Swapping residues in a minibinder against a peptidase M15A domain

A tryptophan beside a proline-rich stretch is the most distinctive residue of this site on the target, a peptidase M15A C-terminal domain-containing protein. A 66-residue minibinder was edited against it, with each round of swaps made on the running best. All structures and changes in binding described here were computed, and none was measured.

Target sequence: MSQDPRAIQLTTNFKLSEFLHGDDAIPAPWILDNIYRLANRLQVIRDLLGKPIIINSGYRSKAHNLAVGGASHSQHLNGMAADIVVSGMPAKAVQEFLRHWSGGMGCYQHYTHLDIRPTPVRWS

Starting binder: MESDNFKPMPGGKLLVEGKDGKYKALTKKDVLKERKELTKGKPSPRDLMFITYYEKLFKILEKMEQ

Predicted starting complex, target first:
Amino acid sequence: MSQDPRAIQLTTNFKLSEFLHGDDAIPAPWILDNIYRLANRLQVIRDLLGKPIIINSGYRSKAHNLAVGGASHSQHLNGMAADIVVSGMPAKAVQEFLRHWSGGMGCYQHYTHLDIRPTPVRWS
Amino acid sequence: MESDNFKPMPGGKLLVEGKDGKYKALTKKDVLKERKELTKGKPSPRDLMFITYYEKLFKILEKMEQ
Repeated sequence: MSQDPRAIQLTTNFKLSEFLHGDDAIPAPWILDNIYRLANRLQVIRDLLGKPIIINSGYRSKAHNLAVGGASHSQHLNGMAADIVVSGMPAKAVQEFLRHWSGGMGCYQHYTHLDIRPTPVRWS
Repeated sequence: MESDNFKPMPGGKLLVEGKDGKYKALTKKDVLKERKELTKGKPSPRDLMFITYYEKLFKILEKMEQ
């Protein structure tokens, strides 16, 4: 029985398709593993906030990253990052809630970049 | 249908990045072995992602035989 890869439910509230762009091919296993780890971290946040988390950008292929002007070292290329909005919460409130996030956090006016790199990094 | 992560090779092989980021060459037989291991029991959500990936590689390897 064939599986639609976009329908794979990774956690209670997150499907694989939410981390992928358009018609991109399924990424390599090490990237898929990172997406799964990120999804589980986002699921903890989702459970704590009780509010939907919308992923505006997740994994980016090299071509996709170039097309959107992304940095050559972007954690989105590794499947380790998501640009998120939390329904009903201003971005600044999300950023305050996540002030102790263990990875990278980009603090923007209308969204928040989160990634699972091994050390905390902050920017805006 | 080629991803950023693999390259066709002569002799029915597909050069791919593994879980450690290192390249390895896989045959159709290798891909079937990986799929079989992932389907031994009930696949977890994580396993389903890898099954889907290997199903795609298998289709590519079959096309290369034509």

That tryptophan, target W30, began with a hydrogen bond to binder E17. The binder's second helix lay across target I8, L10, L32, Y36 and the stretch from I26 to P29, while an early binder loop reached target S61 and K62.

Round 1 combined G18M in the binder's second strand with R46N in its second helix. G18 had grazed target W30, while R46 formed a salt bridge with target D33 and leaned on Y36. Compared with the running best, the variant showed a loss of predicted affinity. It could not be placed reliably, but short, neutral asparagine presumably could not replace the salt bridge.

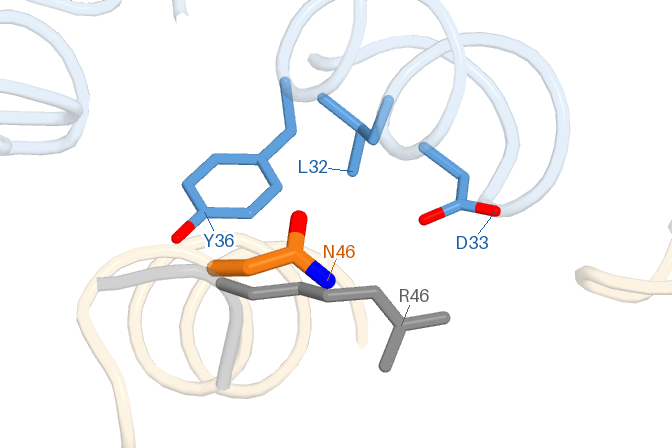
R46N near target D33 and Y36, overlaid on the earlier pose, with the old side chain gray, the new one orange and target residues blue. Here and below, any dashes link polar atoms that lie close in one sampled model; the description keeps to bonds found in a majority of the models.

Round 2 made F50Y and Y53F in the second helix, where F50 touched target P29 and L32, and Y53 covered target I26 through P29. The bottom line was far poorer predicted binding. No dependable pose emerged, so the effect of adding a hydroxyl to one ring could not be separated from that of removing it from the other.

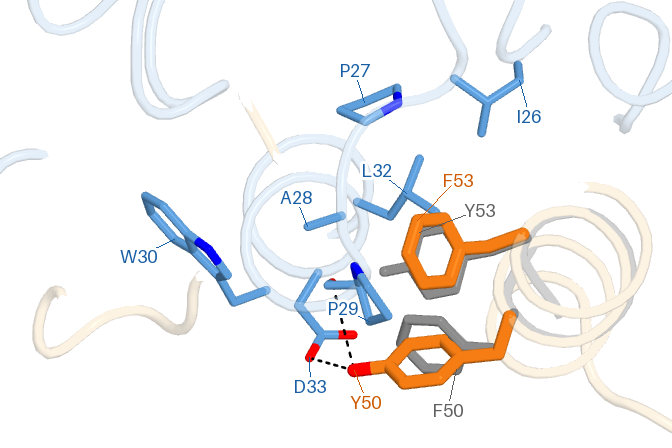
F50Y and Y53F beside target I26 through W30, L32 and D33.

Round 3 paired K19Y, at a loop residue that brushed target P29 and W30, with Y53L, replacing the ring along target I26 through P29. If both were made, the prediction ran, binding was likely to be poorer. The placement was uncertain, though leucine may have covered this stretch less well than a flat ring.

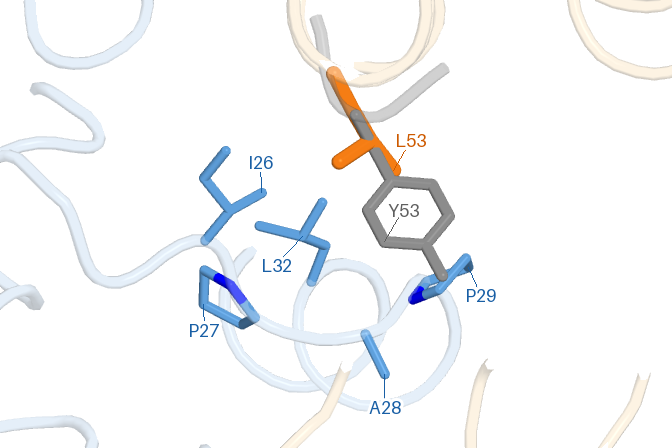
Y53L beside target I26 through P29 and L32.

Round 4 tried T52A and Y53H in the second helix. T52 had rested on target P5 and I26, next to Y53 on I26 through P29. The variant's predicted affinity increased, and both swaps were carried forward. A52 touched target Q3, P5 and I8, while H53 met I26 and L32 and hydrogen-bonded to the backbone of P27. The small alanine may have let the helix settle, or the new bond may have helped.

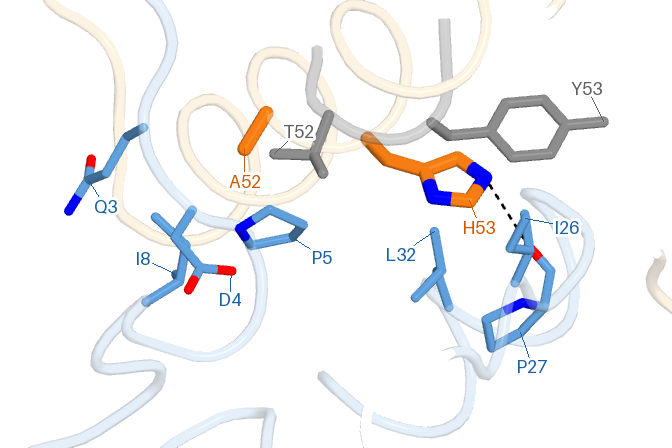
T52A and Y53H among target Q3, P5, I8, I26, P27 and L32.

Round 5 introduced K19E and H53F. K19 now lay against target W30, and H53 held the bond to target P27. As a result of the pair, predicted affinity was gained, and both joined the running best. E19 stayed on W30, while F53 gave up the bond and spread along I26 through P29. A nonpolar ring plausibly suited the prolines, although E19 may have contributed. In hindsight, F50Y became the likelier culprit in round 2.

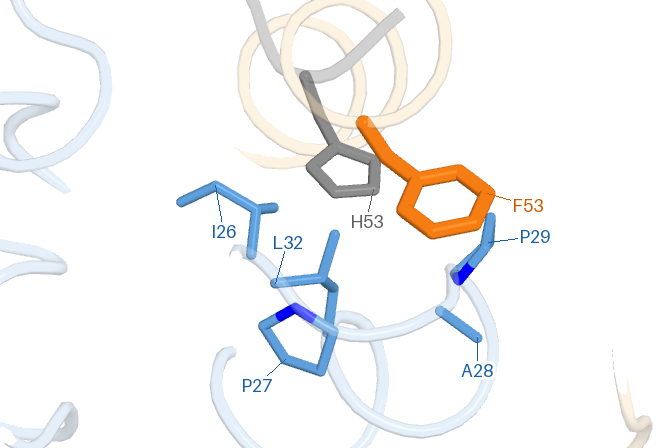
H53F beside target I26 through P29 and L32.

Round 6 made E17M and P45V. Strand residue E17 had a backbone hydrogen bond with target W30 and a salt bridge with K62, and P45, early in the second helix, touched target L10 and Y36. With these swaps, the modelled complex seemed more loosely bound. M17 kept the backbone bond and V45 kept proline's partners, but the salt bridge vanished. That loss, or the loss of proline's rigidity, could have been responsible.

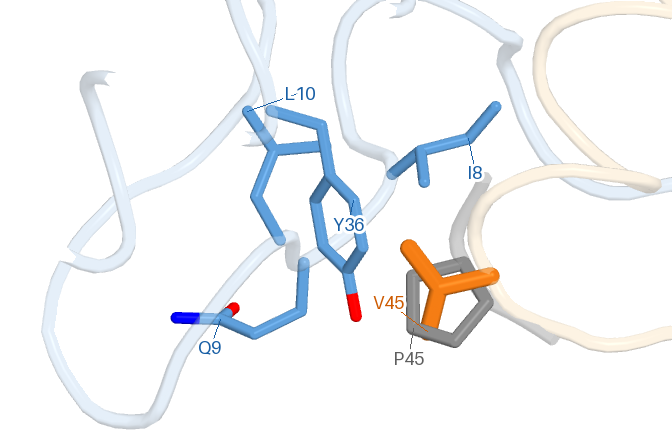
P45V near target I8, Q9, L10 and Y36.

Round 7 preserved charges with E17D and R46K. E17 had engaged target W30 and K62, and R46 target D33 and Y36. Against the running best, this binder showed lower predicted affinity. K46 retained arginine's partners, whereas D17 kept only the bond to W30. Aspartate was probably too short to reach K62, echoing round 6, though a cost from lysine could not be excluded.

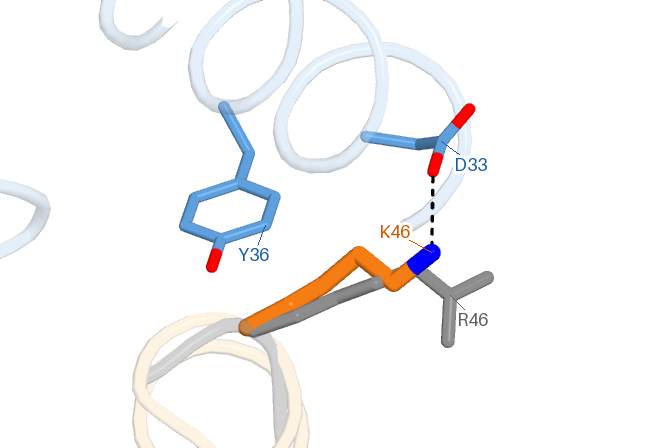
R46K beside target D33 and Y36.

Round 8 combined N5F, at a loop residue touching target P27 and A28, with F53Y, on the ring covering target I26 through P29. The upshot was much poorer predicted binding. F5 additionally reached target I31 and Y59, but Y53 left I26 and binder E17 lost its salt bridge. Extra bulk at both positions may have crowded the proline stretch. Touching more residues did not guarantee a better fit.

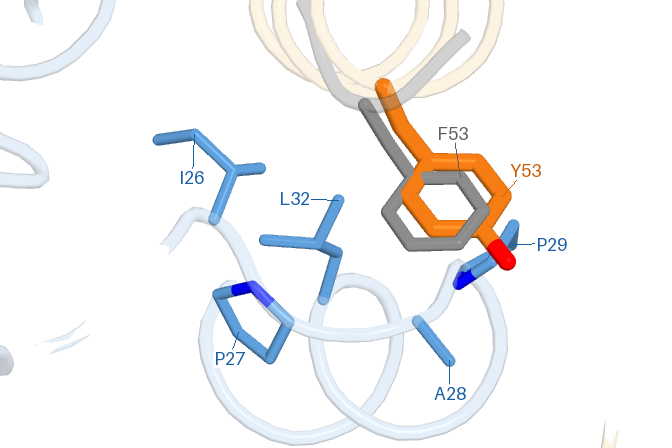
F53Y beside target I26 through P29 and L32.

Round 9 made R35I in the first helix and K56Q in the second. Neither old residue had lasting contact with the target. With both made, binding was expected to be far better, and this became the running best. I35 stayed out of contact, but Q56 settled against target A25 and I26 and hydrogen-bonded to the I26 backbone. That amide contact was the likelier source of the gain, which came even though binder E17 lost its bridge to target K62.

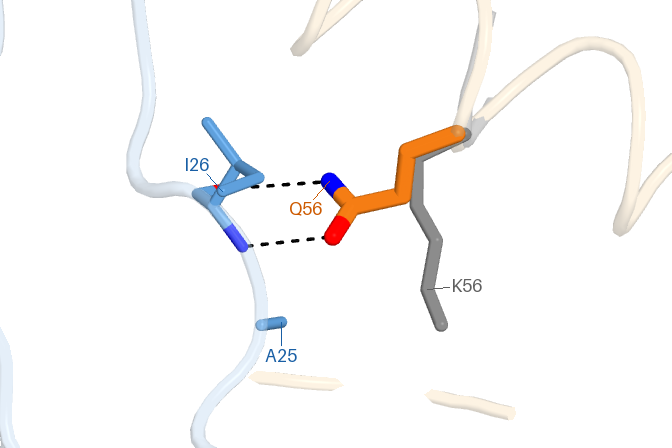
K56Q beside target A25 and I26.

Round 10 tried M49N and Q56L. M49, in the second helix, had nestled among target I8, L10, L16, L32 and Y36, and Q56 held the I26 backbone. The variant's predicted affinity decreased sharply. No trustworthy pose was found. Asparagine would put a short polar group in a greasy pocket, and leucine's side chain cannot hydrogen-bond, so either could have hurt.

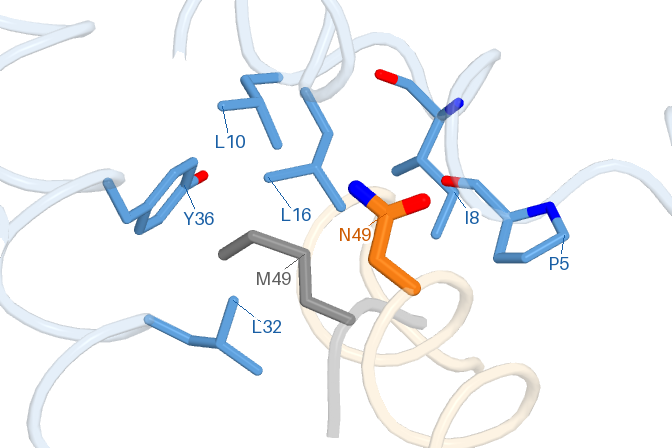
M49N overlaid on the earlier pose, among target I8, L10, L16, L32 and Y36.

Round 11 paired D4S with Q56E. Loop residue D4 had touched target S61 and bonded to the K62 backbone, while Q56 lay on target A25 and I26. As a result, a great deal of predicted affinity was lost. S4 only skimmed S61, and E56 made no stable contact. Glutamate resembles glutamine in shape but is charged and lacks its hydrogen-bond donor, which may have mattered here.

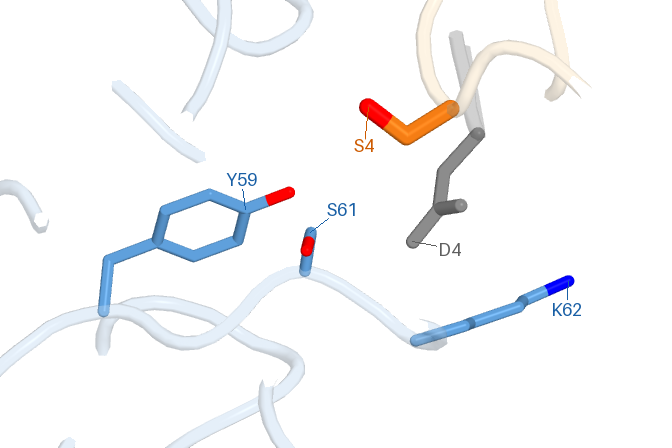
D4S near target Y59, S61 and K62.

Round 12 made L48M and Q56L in the second helix. L48 had touched target M1 and I8, and Q56 target A25 and I26. With this pair, the modelled complex seemed far more loosely bound. The binder adopted a different pose, with M48 out of contact and L56 against target Q3 and P5. Losing the backbone bond may have freed the helix to move.

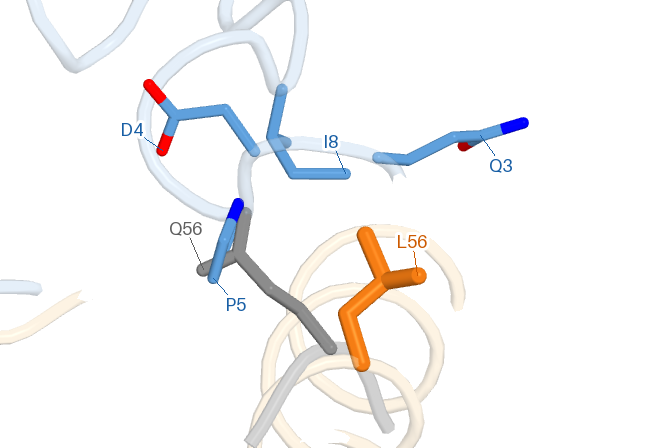
Q56L near target Q3 and P5, with the old binder overlaid on the new pose.

Round 13 combined L48M with Q56Y, again replacing the leucine on target M1 and I8 and the glutamine bonded to I26. Relative to the running best, the binder showed a large loss of predicted affinity. M48 scarcely reached I8, and Y56 touched target P5 and I26 without the bond. Packing apparently could not replace the amide, although L48M might have shared the blame in both rounds.

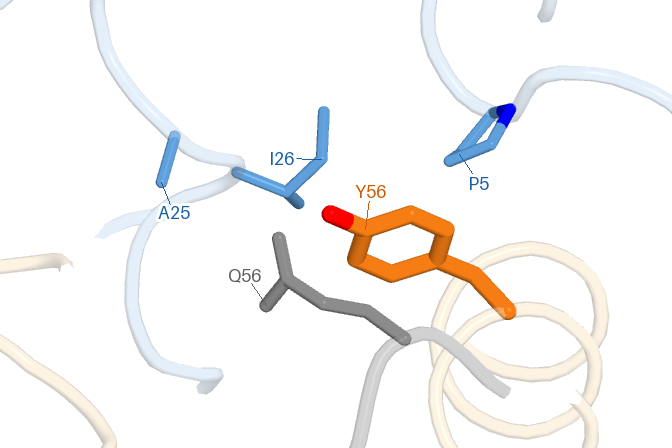
Q56Y beside target P5, A25 and I26.

Round 14 introduced D4F and L48I, where D4 had held target S61 and K62, and L48 target M1 and I8. The net result was far poorer predicted binding. F4 moved to target A25, I48 kept only I8, and binder N5 lost its bond to the target A28 backbone. As in round 11, replacing D4 seemed to unsettle the loop, though it was never swapped alone.

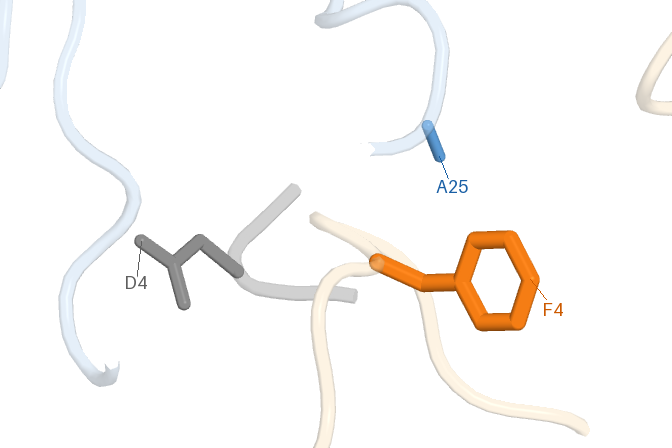
D4F near target A25, with the old binder overlaid on the new pose.

Round 15 tried E19K and F50I. E19 had leaned on target W30, and F50 on target P29, L32 and D33. If both were made, binding was predicted to be comparable, so the running best stayed as it was. K19 still touched W30, and I50 kept only P29. Unless opposing effects cancelled, neither the charge at binder position 19 nor the ring at 50 was essential.

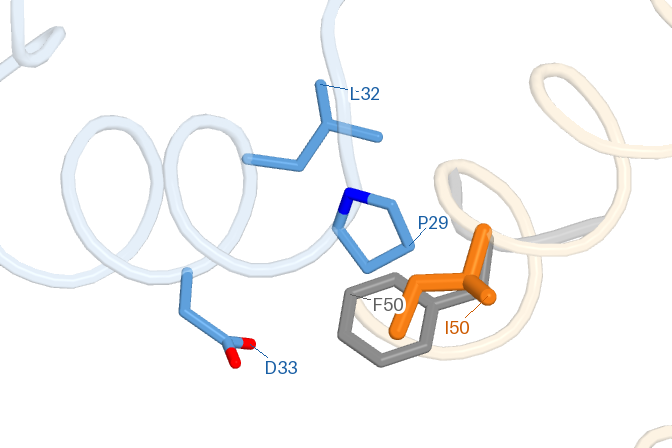
F50I beside target P29, L32 and D33.

Round 16 made A52T and Q56E, where A52 had touched target P5 and Q56 had bonded to target I26. The variant's computed affinity fell steeply. T52 reached P5 and I26, but E56 again found no steady partner. The parallel with round 11 pointed toward glutamate, although threonine's bulk may have added to the cost.

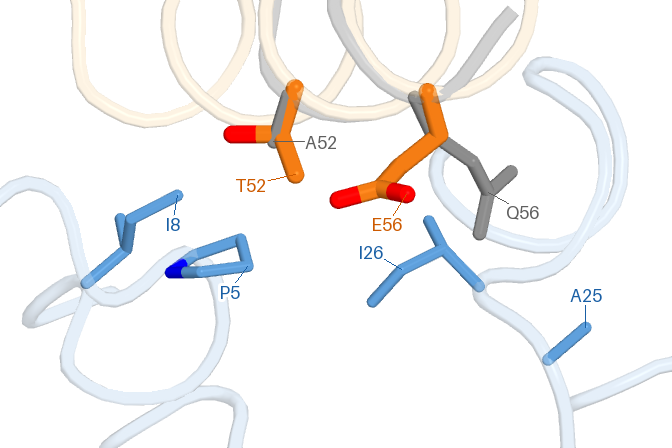
A52T and Q56E near target P5, I8, A25 and I26.

Round 17 paired E17L with F50H. By now E17 only brushed target A28 and W30, while F50 lay against target P29, L32 and D33. As a result of these swaps, predicted affinity was gained, and both were kept. L17 made a backbone hydrogen bond with W30, and H50 preserved the packing on P29 and L32 while hydrogen-bonding to D33. Histidine plausibly suited this border between greasy and charged surface. Unlike in rounds 6 and 7, E17 had no salt bridge left to lose.

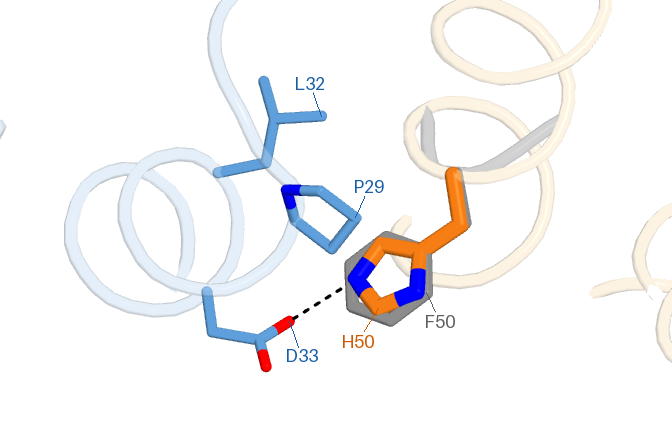
F50H beside target P29, L32 and D33.

The round 17 design was the best overall, predicted to bind far better than the start and modelled with a confident interface. It carried E17L, K19E, R35I, F50H, T52A, Y53F and K56Q.

Final binder: MESDNFKPMPGGKLLVLGEDGKYKALTKKDVLKEIKELTKGKPSPRDLMHIAFYEQLFKILEKMEQ

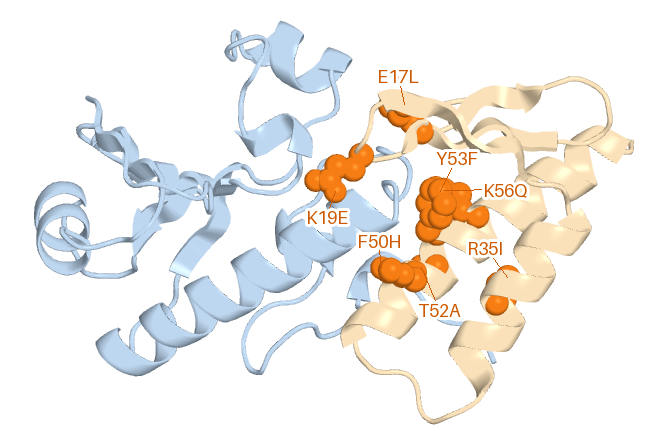
The whole final complex, with the target pale blue, the binder pale orange and side chains that differ from the start as orange spheres.

The predictions favored a binder whose second helix carried most of the interface. That meant a long nonpolar side chain, M49, in the pocket lined by target I8, L10, L16, L32 and Y36, a small A52 against target P5, and a nonpolar ring, F53, along target I26 through P29. Polar partners surrounded this core, with Q56 on the target I26 backbone, R46 and H50 on target D33, and loop residues D4 and N5 on the backbones of target K62 and A28. Binder position 17 held target W30 through a backbone bond, and its charge seemed to matter only while it reached K62. Position 19 appeared to accept either charge.

The predictions went most consistently against replacing binder Q56, whether with an acidic, aliphatic or aromatic residue. They also disfavored variants that replaced D4 or L48, put asparagine at 46 or 49, or brought in phenylalanine at 5, tyrosine at 50, or leucine or tyrosine at 53. Because the swaps always came in pairs, each of these preferences remained an inference.